Interviewer: The target is a CYTH domain-containing protein from Rhodoblastus.

Target sequence: MNVEIERKFLLRTNDWRAEVVDVERYRDGLIAETGCGKVRVRLADSFASLTVKSPATGLARHEFEYPISRSDAELMLTTMCGDMVAQKLRHRVIHEGFEWTVDVYEKRLAGIALAEIELDHEDQHIPLPPWVGAEVTGDARFHKRNMMRLSLASAAPLTVEDLLGLAFLAHA

Starting binder: QSPLSLALEAFQEMMLEMLDSGDYNWSRDEMEKYLKDYFRAAYGGGDDDGDDSDDSFDGFNFDSFLDFALDILEDFLNQ

Predicted structure:
Amino acid sequence: MNVEIERKFLLRTNDWRAEVVDVERYRDGLIAETGCGKVRVRLADSFASLTVKSPATGLARHEFEYPISRSDAELMLTTMCGDMVAQKLRHRVIHEGFEWTVDVYEKRLAGIALAEIELDHEDQHIPLPPWVGAEVTGDARFHKRNMMRLSLASAAPLTVEDLLGLAFLAHA
Amino acid sequence: QSPLSLALEAFQEMMLEMLDSGDYNWSRDEMEKYLKDYFRAAYGGGDDDGDDSDDSFDGFNFDSFLDFALDILEDFLNQ
């Protein structure tokens, strides 16, 4: 299956931490991007992968993920991504039988955290946990590429409040 | 006000001007000038604006910010 359908949210509280069932650190590097897609390398504690993604259409996108060796991933991260390497702790969270991910960014994006849930179809109804805040699905302010590029402009940490200050761009 | 916060404020104002005029064909150079003028007004250094080497603002990387701004603008225009 090569279609990913997901919704993305800000976090209103930290109460999700009580429902965490797994945590894994990811280093994600952007190797290439065009108007038609992007290529990303990921090195995690338990695996490494090369991922090709299309742009989203609505909630959905094509995603192709290929396992690669950890040594290849490390070399790609250090030589082929430049400064476009993000690090995060991915928490797997189970709420009312639904699996969420909560990504807490580290290093350059420290202070940013986002919740995501993958859907079976675009019209799927899900119970929203009380710790979920505003939906930011498709919001360019919270695309990883854009956050990473902005973080390179200053040594000061980027905050969610900084991004929300571009309120004009909400739902753009 | 931090340089990052100021830059985001300037970009918000720039986008509002584009929306109001309907003209989104700003060059990178025009965006850079707008941003640097905004910084100069905020920090009170409103002298000659022809030399980029004099515009050090706590190590703020204007090229990185402009890359971000252009990506945002491109995403906005592809809606």
């Amino acid at each position: 299956m090569n279609v990913e359908i997901e919704r993305k949210f800000l976090l209103r509280t930290n109460d999700w931490r009580a429902e965490v069932v797994d945590v894994e650190r990811y280093r994600d590097g952007l190797i290439a991007e065009t108007g038609c897609g992007k290529v990303r390398v990921r090195l995690a504690d338990s695996f490494a992968s090369l991922t090709v993604k299309s742009p989203a259409t609505g909630l959905a996108r094509h995603e192709f993920e290929y396992p690669i060796s950890r040594s290849d991933a490390e070399l790609m991260l250090t030589t082929m991504c430049g400064d476009m390497v993000a690090q995060k702790l991915r928490h797997r969270v189970i709420h009312e039988g639904f699996e969420w991910t909560v990504d807490v960014y580290e290093k350059r994006l420290a202070g940013i955290a986002l919740a995501e849930i993958e859907l079976d179809h675009e019209d799927q109804h899900i119970p929203l946990p009380p710790w979920v805040g505003a939906e930011v699905t498709g919001d360019a302010r919270f695309h990883k590429r854009n956050m990473m590029r902005l973080s390179l402009a200053s040594a000061a940490p980027l905050t969610v409040e900084d991004l929300l200050g571009l309120a004009f761009l909400a739902h753009a | 006000q931090s340089p990052l916060s100021l830059a985001l404020e300037a970009f918000q104002e720039m986008m509002l001007e584009m929306l109001d005029s309907g003209d989104y064909n700003w060059s990178r150079d025009e965006m850079e000038k707008y941003l640097k003028d905004y910084f100069r007004a905020a920090y009170g250094g409103g002298d000659d604006d022809g030399d980029d080497s004099d515009d050090s603002f706590d190590g703020f990387n204007f090229d990185s910010f402009l890359d971000f701004a252009l990506d945002i603008l491109e995403d906005f225009l592809n809606q």

All structures and binding outcomes here are computed predictions, not laboratory measurements.

The first mutant is I72H. In the binder's third helix, I72 rests against target A140 and L169. Would swapping the starting design for it improve our predicted hit?

Designer: No, a large setback. The mutant has no reliably placed pose on the target. Histidine's polar ring is probably a poor substitute for an aliphatic side chain against these nonpolar residues.

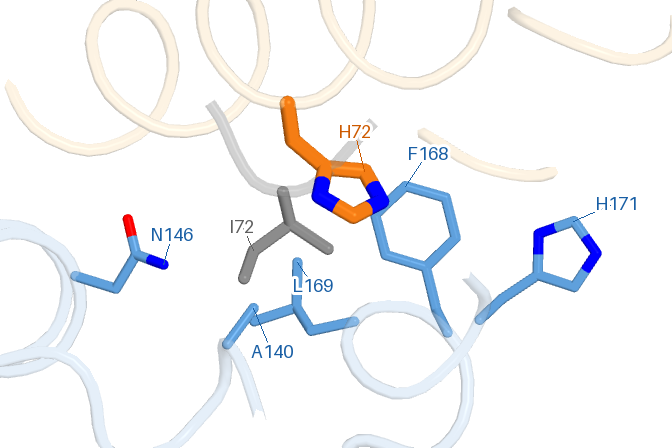
I72H near target A140, N146, F168 and L169, with the old side chain gray, the new one orange and target residues blue. Throughout, dashed lines are the polar contacts of just the one model drawn; the description keeps to bonds found in a majority of the models.

Interviewer: The binder's last residue, Q79, only grazes target A172. How would predicted binding shift with Q79F?

Designer: It would probably not shift. F79 makes no lasting contact, perhaps because a loose chain end cannot hold the ring against the target.

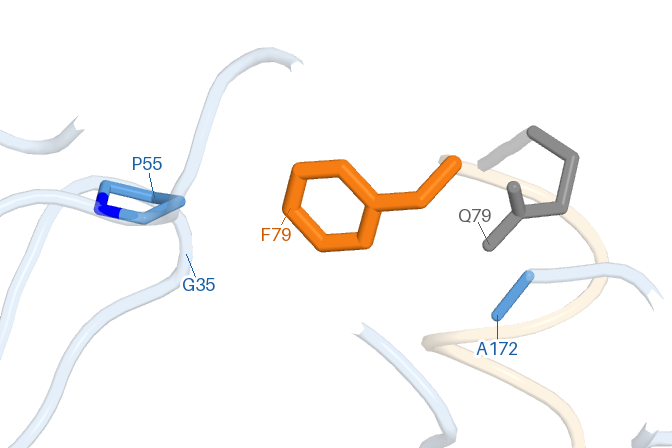
Q79F with target G35, P55 and A172.

Interviewer: L19, in the binder's first helix, just brushes target F168. True or false: L19V would boost predicted affinity.

Designer: False; it stays level. The shorter valine loses that touch, which apparently contributes little.

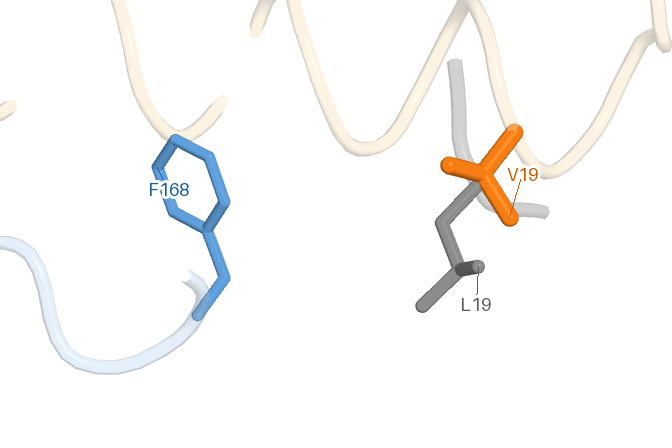
L19V with target F168.

Interviewer: Next is Q12N+I72M. Binder Q12, in the first helix, lies against target L166 and F168, and I72 against A140 and L169. Would this mutant improve on the starting design?

Designer: Yes, a predicted improvement, and it becomes the incumbent. N12 stays against L166 and hydrogen-bonds to the backbone of target G165. M72 keeps A140 and trades L169 for target R141 and N146, while binder L4 loses target L158. The shorter amide may be better placed for the backbone, and flexible methionine may fit its surroundings better, but their contributions cannot be separated.

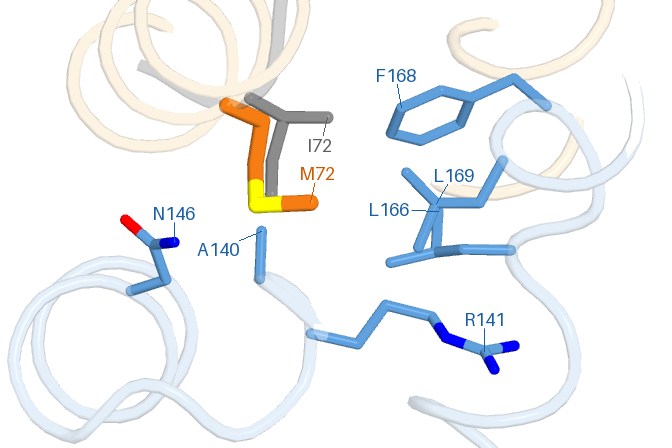
I72M with target A140, R141, N146, L166, F168 and L169.

Interviewer: Binder F65, in the third helix, sits against target L150 and A153. How would binding shift with F65V?

Designer: It would likely weaken greatly. V65 barely reaches A153 and loses L150, and binder F68 comes away from target R149. Valine is hydrophobic too, but seems too small to fill the ring's space.

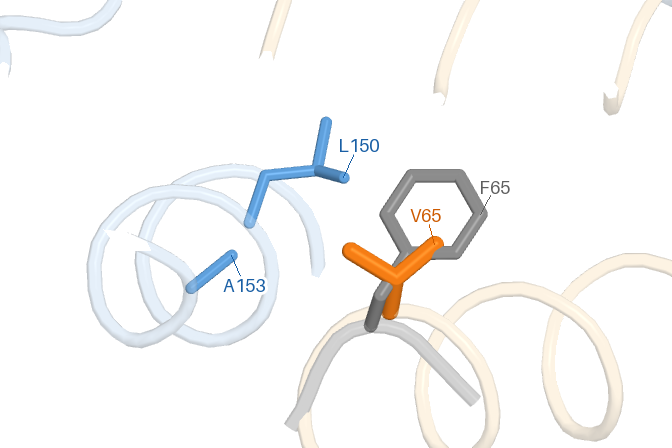
F65V with target L150 and A153.

Interviewer: Binder L4, early in the first helix, touches target L150, as does F65, which also meets A153. True or false: L4H+F65Y would boost predicted affinity.

Designer: False; it falls sharply. H4 leaves L150 for target S151, S154, A156, L158 and D162, hydrogen-bonding to the A156 backbone. Y65 keeps only L150. Binder S2 and P3 gain contacts, but binder D71 and D75 lose target R145, and D75 loses its hydrogen bond to target N146. Added polarity around L150 may shift the binder unfavorably, though neither substitution can be blamed individually.

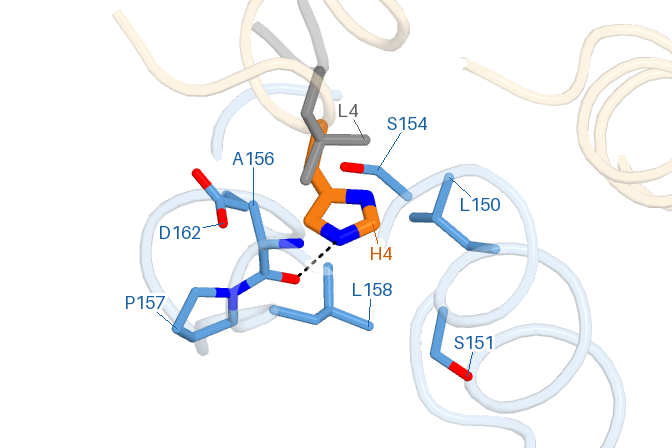
L4H with target L150, S151, S154, A156, P157, L158 and D162.

Interviewer: Y43, in the binder's second helix, has no stable contact with the target. Would swapping the incumbent for Y43H improve our hit?

Designer: No, it's predicted to be a lateral change. H43 also stays clear of the target, which probably explains it.

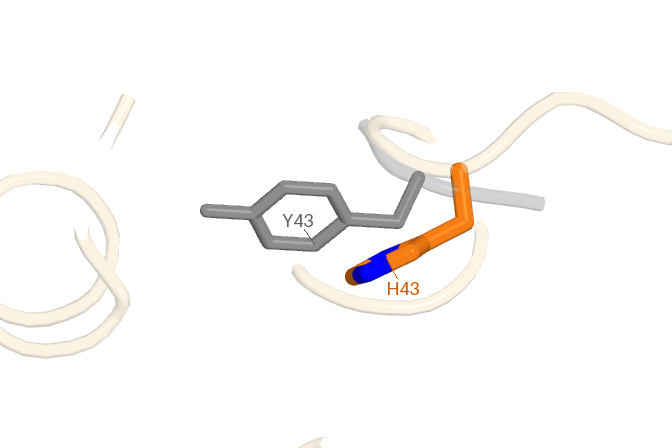
Y43H, with no target residue close enough to draw.

Interviewer: Binder D71, in the third helix, lies against target R145 and R149 and forms a salt bridge with R149. How would binding shift with D71M?

Designer: It would probably strengthen, and this is the new incumbent. M71 gives up the salt bridge but lies along both arginines and target N146. Binder G59 gains a backbone hydrogen bond with target A155, while M72 loses R141 and D75 loses its hydrogen bond to N146. Arginine has a hydrocarbon stem beneath its charged tip, and covering that may be worth more than a salt bridge competing with water.

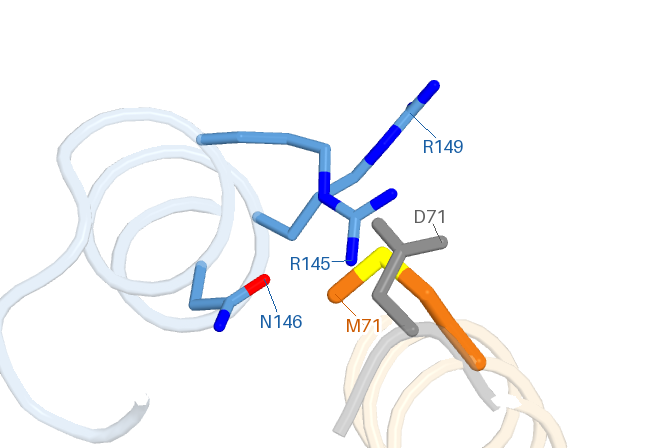
D71M with target R145, N146 and R149.

Interviewer: Binder F68, also in the third helix, nestles among target N146, R149, L150 and L166. True or false: F68V would boost predicted affinity.

Designer: False; it drops steeply. V68 keeps the other neighbors but cannot reach L166. Binder L4 also loses L150, and the G59 backbone bond disappears. The small side chain probably leaves a gap in the middle of the interface.

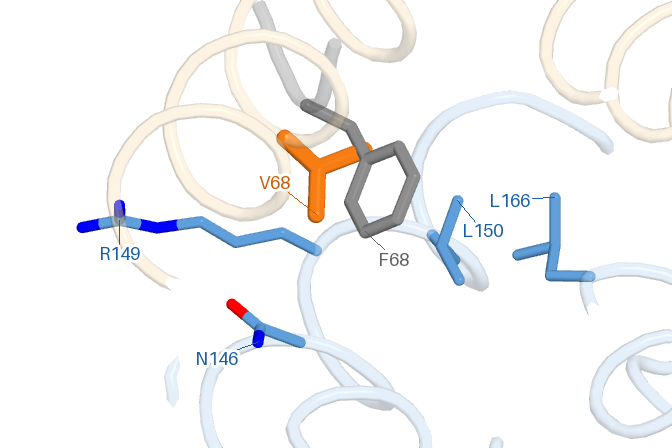
F68V with target N146, R149, L150 and L166.

Interviewer: Take the same ring, between target N146, R149, L150 and L166. Would swapping the incumbent for F68M improve our hit?

Designer: No, a major predicted setback, with no trustworthy bound pose. Methionine has length and hydrophobicity, so the site may need phenylalanine's broad, rigid shape as well.

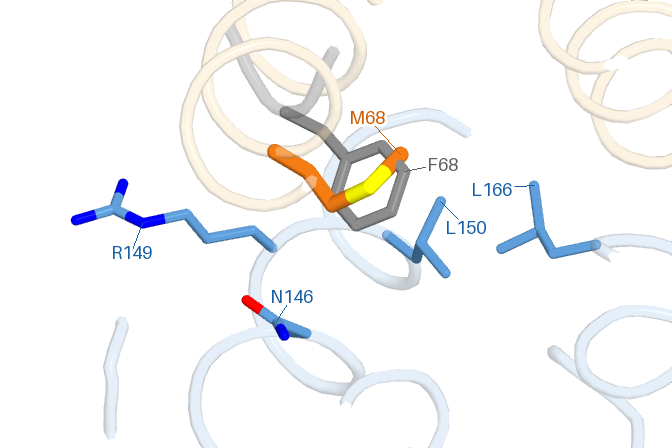
F68M with target N146, R149, L150 and L166.

Interviewer: Binder L16, in the first helix, leans on target F168. How would predicted binding shift with L16I?

Designer: It would probably stay where it is. I16 has no persistent target contact, suggesting that this peripheral touch is dispensable.

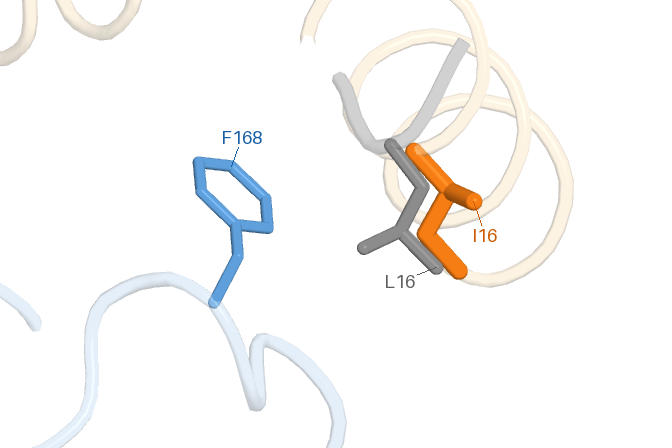
L16I with target F168.

Interviewer: F65V comes up again, now on the incumbent carrying M71, where F65 still meets target L150 and A153. True or false: it would boost predicted affinity here.

Designer: False; it again falls a long way. V65 only skims A153, binder F68 again loses target R149, and the G59 backbone bond goes. New contacts from binder F60, M72 and D75 do not compensate. The same result in both backgrounds suggests a real need for bulk here.

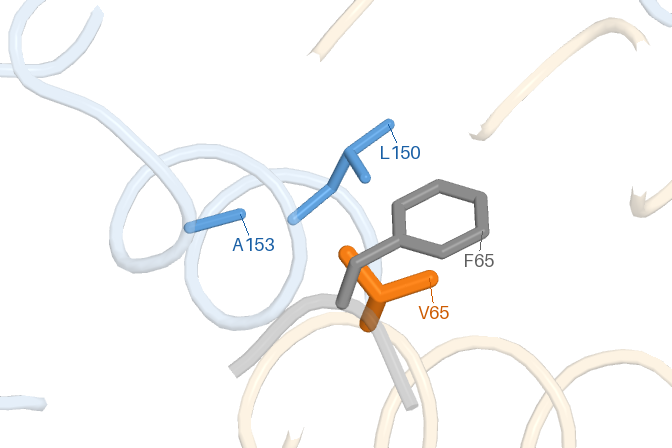
F65V with target L150 and A153.

Interviewer: Binder M15, in the first helix, touches target F168, and D75, in the third, forms a salt bridge with target R145. Would swapping the incumbent for M15Y+D75Q improve our hit?

Designer: No, the prediction is a lateral change. Y15 keeps F168, while neutral Q75 loses the salt bridge and only brushes target A140, R145 and N146. Binder N12 moves from L166 to F168, binder F76 gains target L169, and the G59 bond is lost. Both positions may be tolerant, or a gain may be hiding a loss.

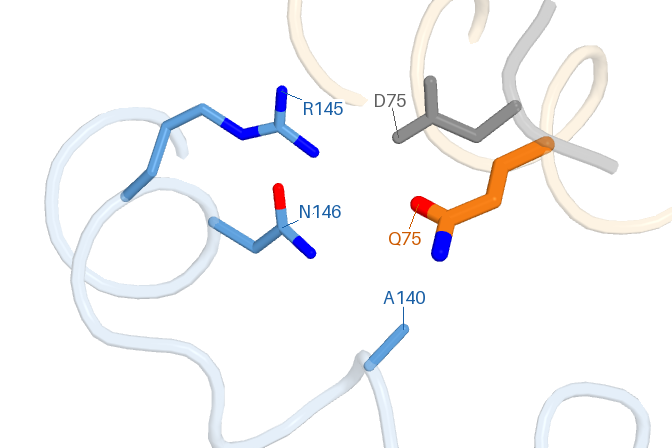
D75Q with target A140, R145 and N146.

Interviewer: Binder L8, in the first helix, contacts target L150, D162 and L166. How would binding shift with L8I?

Designer: It would probably strengthen, so L8I joins the incumbent. I8 keeps D162 and L166 and exchanges L150 for target G165. Isoleucine branches closer to the backbone, which may suit the surface beside that glycine, though the contacts alone do not explain the gain.

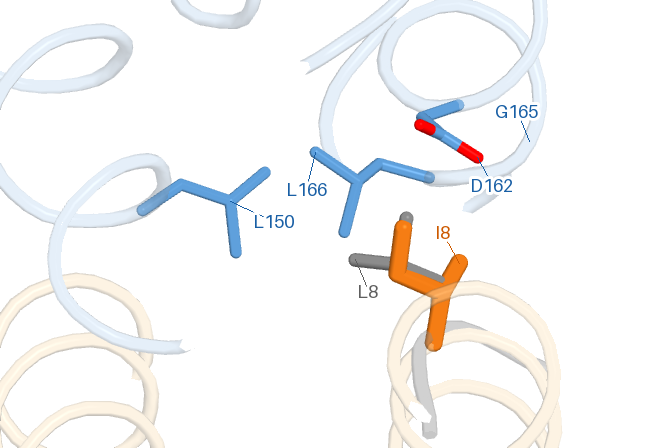
L8I with target L150, D162, G165 and L166.

Interviewer: In this incumbent, binder F68 still touches target N146, R149, L150 and L166. True or false: F68L would boost predicted affinity.

Designer: False; it goes down substantially. L68 holds only R149 and L150. Binder M72 picks up L166, but binder F11 loses it, and the hydrogen bonds from binder G59 and S64 to the target backbone vanish. Like valine and methionine, leucine apparently cannot fill the site as the ring does.

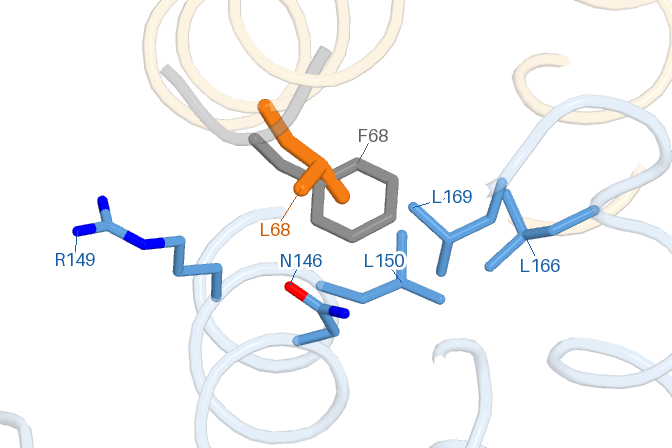
F68L with target N146, R149, L150, L166 and L169.

Interviewer: A41, in the binder's second helix, makes no sustained target contact. Would swapping the incumbent for A41E improve our hit?

Designer: No, the predicted result is about the same. E41 finds no partner on the target, so its charge is probably too distant to matter.

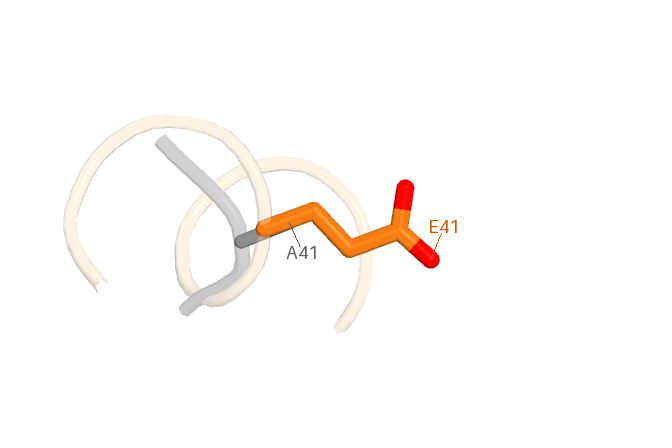
A41E, with no target residue close enough to draw.

Interviewer: How would binding shift if binder F68, against target N146, R149, L150 and L166, took on a different ring with F68H?

Designer: It would likely weaken severely. H68 hydrogen-bonds to N146 and keeps R149 and L150, but loses L166. Binder F11 loses L166 too, and the S64 hydrogen bond goes. A smaller, polar ring seems insufficient, even with a bond of its own. Taken together, the substitutions here point to a need for size, flatness and hydrophobicity at once.

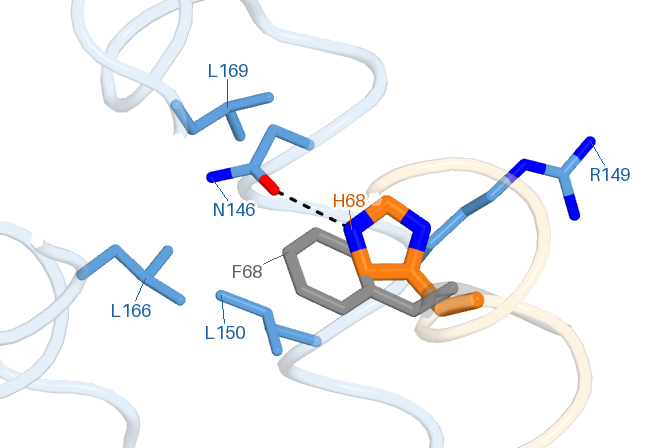
F68H with target N146, R149, L150, L166 and L169.

Interviewer: D49 sits in a binder loop without any steady hold on the target. True or false: D49E would boost predicted affinity.

Designer: False; it stays level. E49 keeps the charge and remains out of contact, so little change is to be expected.

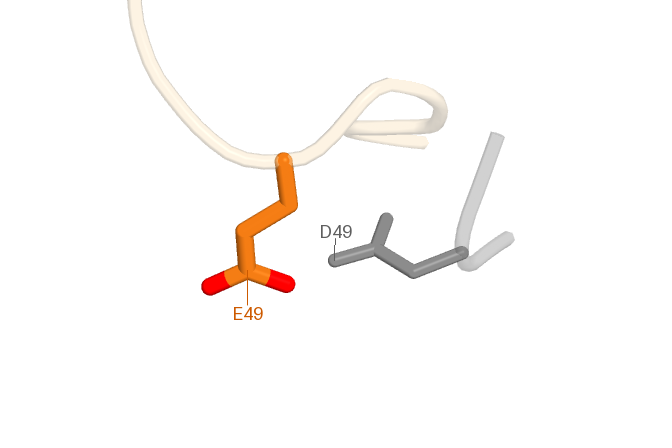
D49E, with the old binder laid onto the new pose and no target residue close enough to draw.

Interviewer: Which design comes out best overall?

Designer: The incumbent carrying L8I+Q12N+D71M+I72M. It is predicted to bind far better than the starting design, with a confidently modelled interface.

Final binder: QSPLSLAIEAFNEMMLEMLDSGDYNWSRDEMEKYLKDYFRAAYGGGDDDGDDSDDSFDGFNFDSFLDFALMMLEDFLNQ

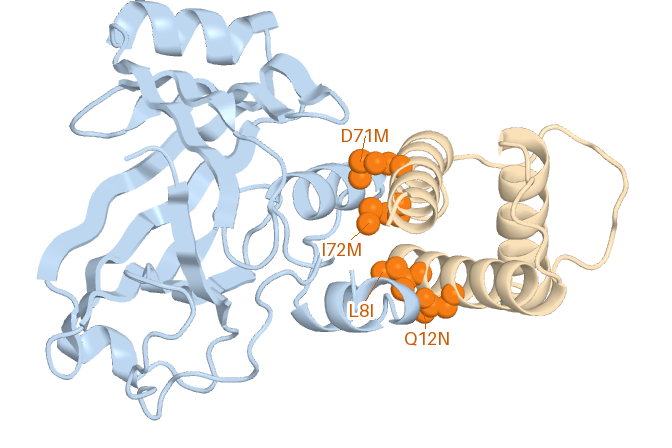
The whole final complex, with the target pale blue, the binder pale orange and side chains that differ from the start as orange spheres.

Interviewer: What does this target want from a binder?

Designer: The predictions favor a hydrophobic center built on binder F65 and F68. F65 covers target L150 and A153, while F68 spans target N146, R149, L150 and L166. Beside them, they favor methionine at binder 71, along target R145 and R149, and a nonpolar side chain at 72, where methionine meets target N146 and L169.

In the binder's first helix, the favored arrangement has L4 against target L150, I8 against G165 and L166, and N12 hydrogen-bonding to the backbone of G165 and A167, although N12 and M72 are supported only as a pair. Binder G59, N61 and S64 add hydrogen bonds to the target backbone at A155, A153 and L152. Binder D75 pairs with target R145, but that salt bridge may not be essential.

The predictions argue against shrinking F65, replacing F68 with a smaller, more flexible or more polar side chain, putting histidine at 72, or making 4 and 65 more polar together. The substitutions at binder 16, 19, 41, 43, 49 and 79, at the rim or away from the target, make little predicted difference.